User: The target is a bacterial plasmid stabilization protein: MKRVKFHPDAAAEMIAAAAAYYEAQQEGLGHRFLASVQDTINRVLLNPRIYPVVDIDVRRCLTKTFPFGILFRDKPRQVIVMAVMHLRRDPDYWKTR

The starting antibody Fv is: VH: QVQLQESGPGLVKPSETLSLTCTVSGFSISDALWHWVRQAPGKGLEWLGVINGDGDTDYNTPFTSRLTISVDTSKNQFSLKLSSVTAADTAVYYCAREDFLALDHWGQGTLVTVSS VL: EIVLTQSPDFQSVTPKEKVTITCRASQSVAFLLHWYQQKPDQSPKLLIKHAFFLQSGIPSRFSGSGSGTDFTLTINSLEAEDAATYYCQQSLDIPWTFGQGTKLEIK

A model of the two together, with the target as the first chain:
Amino acid sequence: MKRVKFHPDAAAEMIAAAAAYYEAQQEGLGHRFLASVQDTINRVLLNPRIYPVVDIDVRRCLTKTFPFGILFRDKPRQVIVMAVMHLRRDPDYWKTR
Amino acid sequence: QVQLQESGPGLVKPSETLSLTCTVSGFSISDALWHWVRQAPGKGLEWLGVINGDGDTDYNTPFTSRLTISVDTSKNQFSLKLSSVTAADTAVYYCAREDFLALDHWGQGTLVTVSS
Amino acid sequence: EIVLTQSPDFQSVTPKEKVTITCRASQSVAFLLHWYQQKPDQSPKLLIKHAFFLQSGIPSRFSGSGSGTDFTLTINSLEAEDAATYYCQQSLDIPWTFGQGTKLEIK
């Protein structure tokens, strides 16, 4: 099982969605979002290769209950989370990372 | 139920090698990441390193020259060797399982004393 | 290396009172901050993972909050069995690091 590493901007996106957006809308909603991100990353770690490639060396796994995609690179020793992306955003915004 | 148990000598002479084994039961060692953490008497917790079921490791920086973590999947065990020990290596040594970046199960710990 | 600084180092508290323990990281760890309880002569026990998630079997009087660099463990209505040392730990980056610990004693 590979280790997980976050790009700093992906970690920042996760905080912004959980704290600044979802928890502000409803108490506990930020916690549910983070649980969904955790579940999604766990599914990636079990079998990273089954998820579709969306750019060179980058795959996407969707959260089950929130409109987000986890964009990641599958490396020999680790999975790198490149973005915690809201699906209505420009699909290319993260590519400068 | 996942259980972890440390075993090994409780007394090690200075300059020799400290050697410990963690036996895992109730869970396959291949399906998680496994850590060693230590705690000097009266002090805090210090992370030593991690290994996966394939034997891939990362070590805390001060230990990279002295520490070897290894895995034996046939025995469902992983092990720690720390060479060239001094009194500063006297500590309780814990093995632990990682579940999504947190240490959710810990062994009971074993005290290793480095003394002449 | 990411340094975690806890506050206070020690606190003597009365049962039924609210206790707050803080953890400050030298750089952002997002939500990858976990809390452990260690009672005398026992191994650490995971209380809260990812800043917020209370582990199964942990009493609901424990809660976690915070993100980025500033985190809080709260014990609402302290019980006698909560006398222990509490550690925060980050897992954003290797090496993984622990705070120095906060010891709670009962008055």

Where do they meet?

Model: Every structure and binding effect here is computed, not measured. Numbering runs sequentially along each chain. Light CDR1 and CDR2 cover a largely hydrophobic helical surface that includes target I15 and L34, while heavy CDR3 lies against target Q38, I41 and N42. Antibody aspartates pair with target R3, K5 and R77.

User: Heavy L101 grazes target V4, and light D93 forms a salt bridge with target K5. Any binding benefit from heavy L to D at position 101 with light D to M at position 93?

Model: None. The pair is a major predicted liability and yields no reliable pose. Putting charge beside a valine while removing a salt bridge may be responsible.

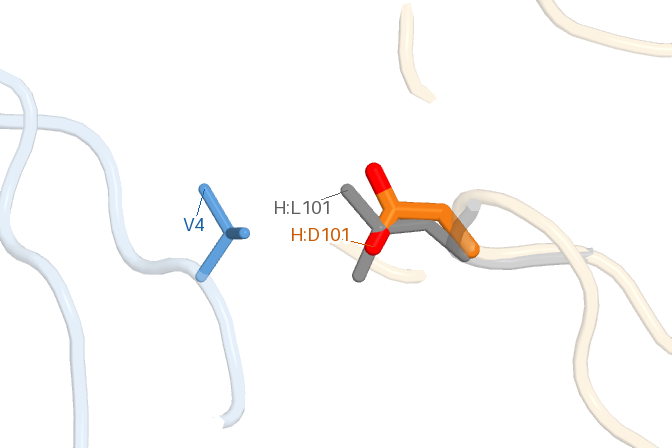
Heavy L to D at position 101 is overlaid on the parent's pose near target V4, with the old side chain gray, the new orange and target residues blue. In every panel, a dashed line is a polar contact in that particular model; the text goes by what most predictions agree on, which may be fewer bonds.

User: Heavy F100 contacts target Q38, I41 and N42; light A30 contacts target A11 and I15. What follows from heavy F to Q at position 100 with light A to I at position 30?

Model: Decline, predicted to be steep. The complex cannot be modelled confidently, so lost aromatic packing and crowding by isoleucine are only possibilities.

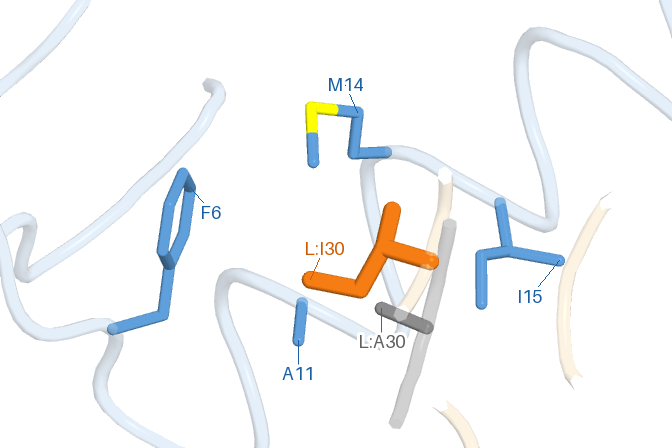
Light A to I at position 30 is shown with target F6, A11, M14 and I15.

User: Heavy T57 makes a backbone hydrogen bond to target R77. Is heavy T to A at position 57 an improvement, together with heavy F to N at position 100, replacing that same ring?

Model: Yes, a predicted improvement, and this variant becomes the parent. Heavy A57 keeps the backbone bond, while heavy N100 touches target Q38 and hydrogen-bonds to N42. An amide plausibly suits these polar neighbours, though either mutation could supply the gain.

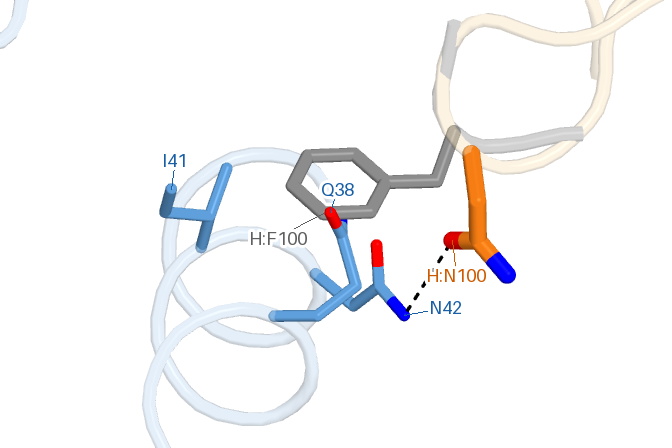
Heavy F to N at position 100 is shown with target Q38, I41 and N42.

User: Light F31 rests on target M14 and L34, and light F52 on target H31 and L34. Any benefit from light F to M at position 31 with F to R at position 52?

Model: None. Predicted binding is far worse, with no dependable pose. This hydrophobic patch may need flat rings more than flexible or charged side chains.

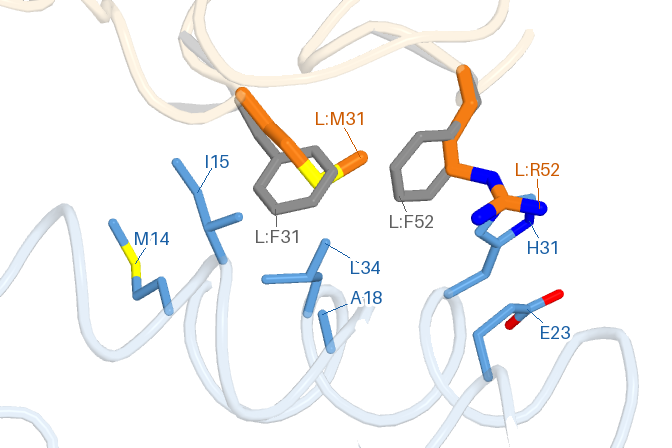
Light F to M at position 31 and F to R at position 52 are overlaid on the parent's pose near target M14, H31 and L34.

User: Light L92, in CDR3, touches target F6. What verdict describes light L to Y at position 92?

Model: Improvement, as modelled, making this the parent. Light Y92 lies against target A11, and heavy D56 loses its backbone hydrogen bond and salt bridge to target R3. This lone mutation earns the credit, probably because the larger ring fits against the helix.

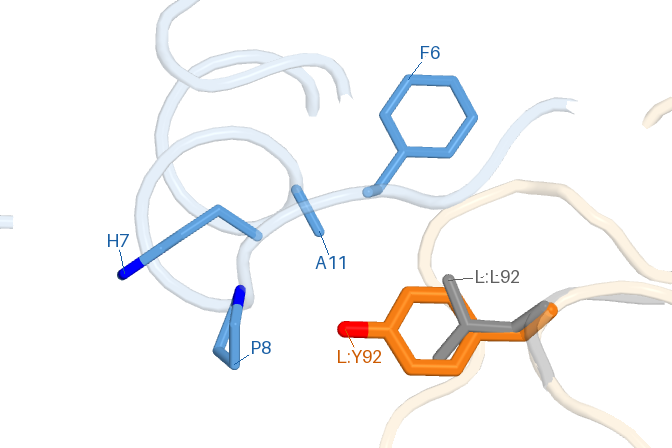
Light L to Y at position 92 is shown with target F6, H7, P8 and A11.

User: Heavy A32 grazes target M1; light F53 covers target L34 and A35. Does heavy A to Y at position 32 with light F to Y at position 53 improve binding?

Model: No, a predicted regression, although heavy D56 regains its bonds to target R3. Heavy Y32 finds no stable partner, and light Y53 retains only target A35. Losing target L34 may contribute.

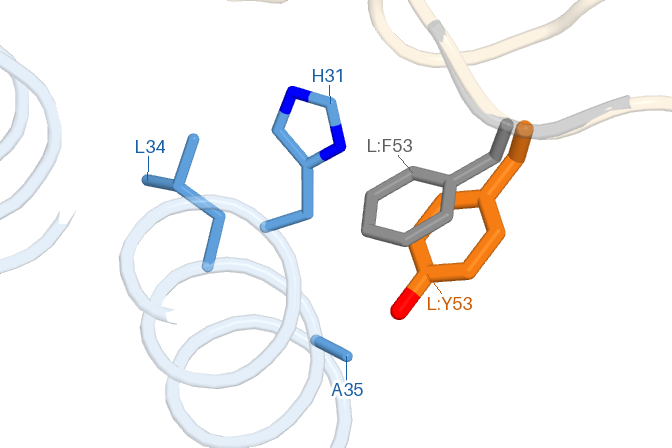
Light F to Y at position 53 is shown with target H31, L34 and A35.

User: Light L32 sits against target F6. Any benefit from light L to V at position 32 with F to H at position 53, over target L34 and A35?

Model: None. They are a large predicted liability. Light V32 hardly reaches target F6 and light H53 makes no lasting contact, though light Y92 picks up target F6. Shorter or more polar side chains likely leave hydrophobic surface poorly covered.

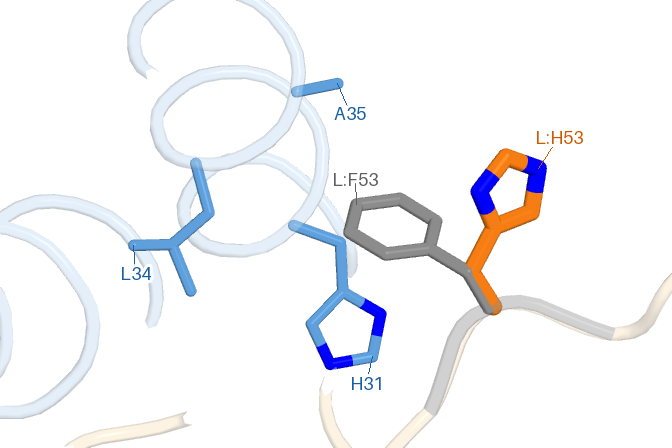
Light F to H at position 53 is shown with target H31, L34 and A35.

User: Light H50 both touches and hydrogen-bonds to target Q38. A verdict on light H to Q at position 50 with F to W at position 53, again over target L34 and A35?

Model: Decline, by prediction. Light Q50 keeps only the hydrogen bond. Light W53 bonds to target H31 and contacts H31 and A35, but leaves L34. Light A30 and Y92 also lose target A11, suggesting a disturbed fit.

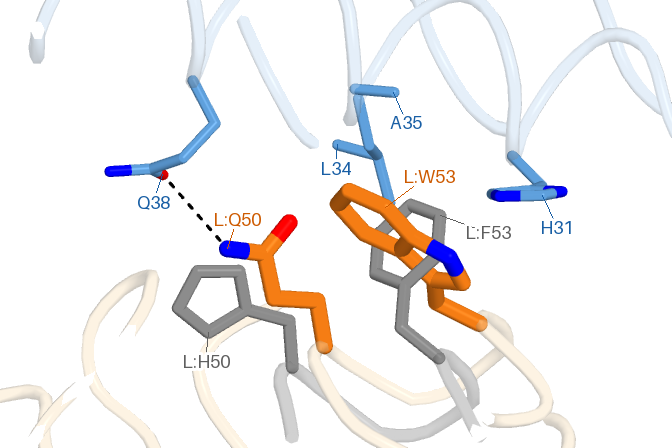
Light H to Q at position 50 and F to W at position 53 are shown with target H31, L34, A35 and Q38.

User: Heavy L33 contacts target M1 and R3. Is heavy L to Y at position 33 an improvement alongside light H to Y at position 50, the partner of target Q38?

Model: No, a severe predicted regression, without a trustworthy pose. The larger side chains may not fit.

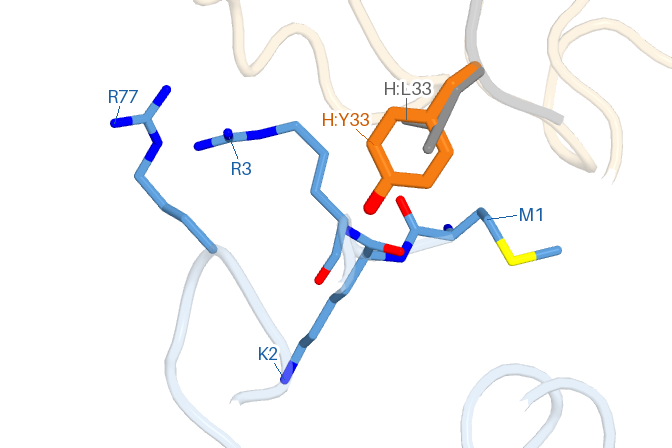
Heavy L to Y at position 33 is overlaid on the parent's pose near target M1, K2, R3 and R77.

User: Heavy D58 forms a salt bridge with target R77; light F52 covers target H31 and L34. Any benefit from heavy D to Y at position 58 with light F to N at position 52?

Model: None. Expected binding falls sharply, and placement is uncertain. Removing a charge pair and an aromatic contact could each hurt.

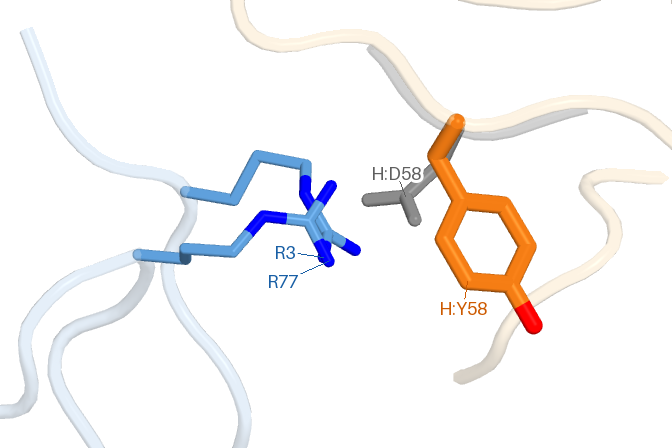
Heavy D to Y at position 58 is overlaid on the parent's pose near target R3 and R77.

User: Heavy N100 hydrogen-bonds to target N42, and light H50 to target Q38. A verdict on heavy N to H at position 100 with light H to S at position 50?

Model: Decline, and a large predicted one. Heavy H100 touches target Q38 and N42 without the hydrogen bond, while light S50 keeps its bond but loses packing. Those losses, and light chain contacts slipping from target A11 to A12, may explain it.

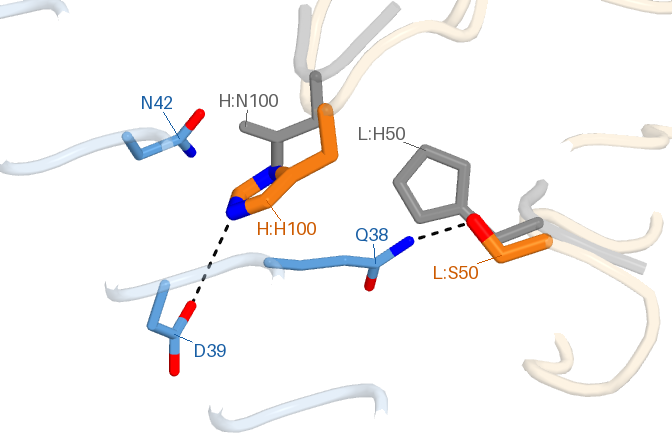
Heavy N to H at position 100 and light H to S at position 50 are shown with target Q38, D39 and N42.

User: Does heavy N to H at position 100, beside target N42, improve binding when paired with light F to M at position 53, over target L34 and A35?

Model: No, a computed regression. Heavy H100 again trades its hydrogen bond for packing, and light M53 holds target A35 but not L34. Either loss could matter.

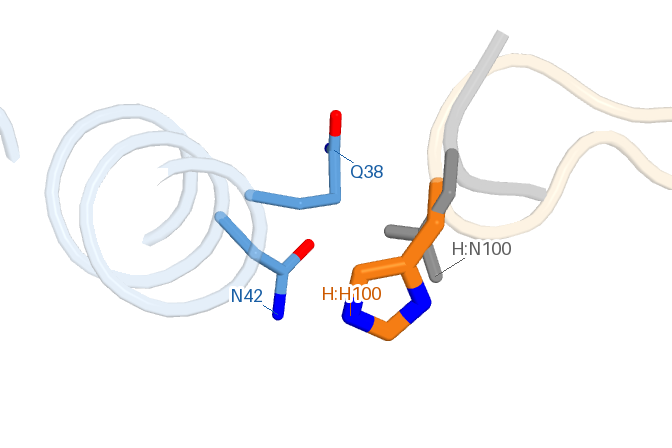
Heavy N to H at position 100 is shown with target Q38 and N42.

User: Heavy D31 grazes target M1; light Y92 contacts target A11. Any benefit from heavy D to Y at position 31 with light Y to F at position 92?

Model: None. The predicted penalty is large, and the pose shifts. Heavy Y31 still only brushes target M1, while light F92 moves to target D9 and A12. Bonds form to target R3 and E13, but packing on A11 and A18 is lost. The light Y92 hydroxyl may help position the ring, though its effect isn't isolated.

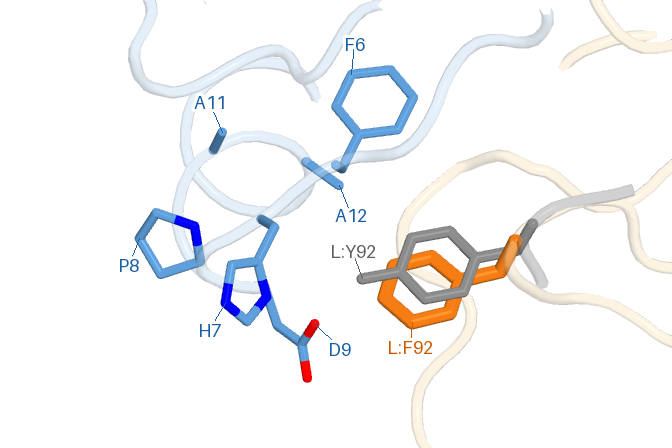
Light Y to F at position 92 is shown with target F6, D9, A11 and A12.

User: Heavy S30 scarcely reaches target M1; heavy D58 pairs with target R77. A verdict on heavy S to N at position 30 with D to S at position 58?

Model: Decline, predicted to be severe, with no credible pose. Both variants lacking heavy D58 fare badly, which suggests its charge matters, although each has a second mutation.

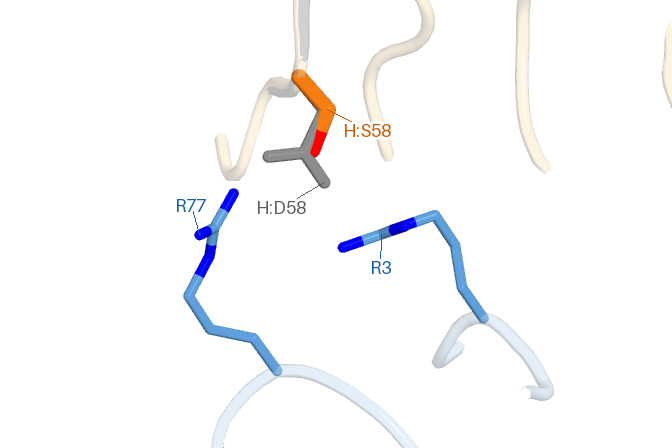
Heavy D to S at position 58 is overlaid on the parent's pose near target R3 and R77.

User: Heavy N100 bonds to target N42; light I94 leans on target R3. Is heavy N to F at position 100 with light I to D at position 94 an improvement?

Model: Yes, a predicted improvement, and both are kept. Heavy F100 contacts target Q38 and I41, and light D94 forms salt bridges with target R3 and K5. Heavy V50 and L101 gain contacts with target R3 and V4, respectively. An acid plausibly suits this basic strand, but the restored ring may also contribute.

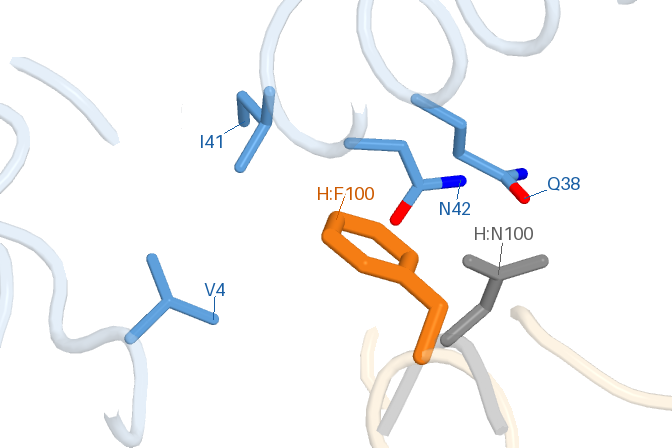
Heavy N to F at position 100 is shown with target V4, Q38, I41 and N42.

User: Which design is best overall?

Model: That variant, predicted to bind far better than the start: VH: QVQLQESGPGLVKPSETLSLTCTVSGFSISDALWHWVRQAPGKGLEWLGVINGDGDADYNTPFTSRLTISVDTSKNQFSLKLSSVTAADTAVYYCAREDFLALDHWGQGTLVTVSS VL: EIVLTQSPDFQSVTPKEKVTITCRASQSVAFLLHWYQQKPDQSPKLLIKHAFFLQSGIPSRFSGSGSGTDFTLTINSLEAEDAATYYCQQSYDDPWTFGQGTKLEIK

It carries heavy T to A at position 57, light L to Y at position 92 and light I to D at position 94, and its interface is confidently modelled.

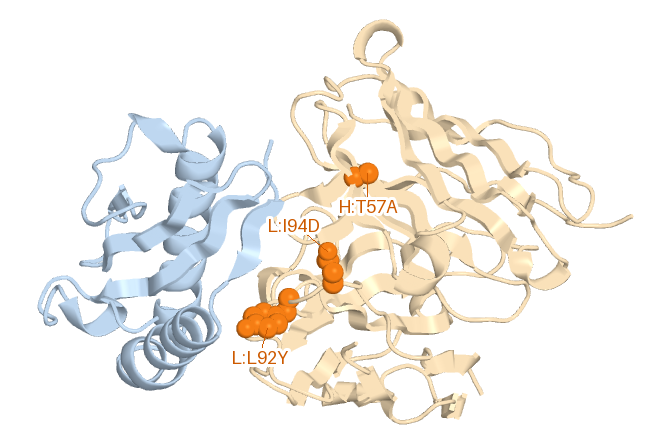
The final complex shows the target pale blue, the antibody pale orange and side chains differing from the start as orange spheres.

User: What does this target want from a binder?

Model: The predictions favor hydrophobic cover: rings at light 31, 52 and 53 around target L34, leucine at light 32 on target F6, and tyrosine at light 92 on target A11. They also favor acids at heavy 58 and light 94, facing target R3, K5 and R77. Light H50 offers target Q38 both packing and a hydrogen bond, while nearby heavy 100 accommodates F or N.

They argue against replacing light F53, even with another aromatic, removing heavy D58, putting charge at heavy 101, or enlarging light A30 or heavy L33. Only light Y92 is tested alone, so the other preferences are inferred from paired mutations.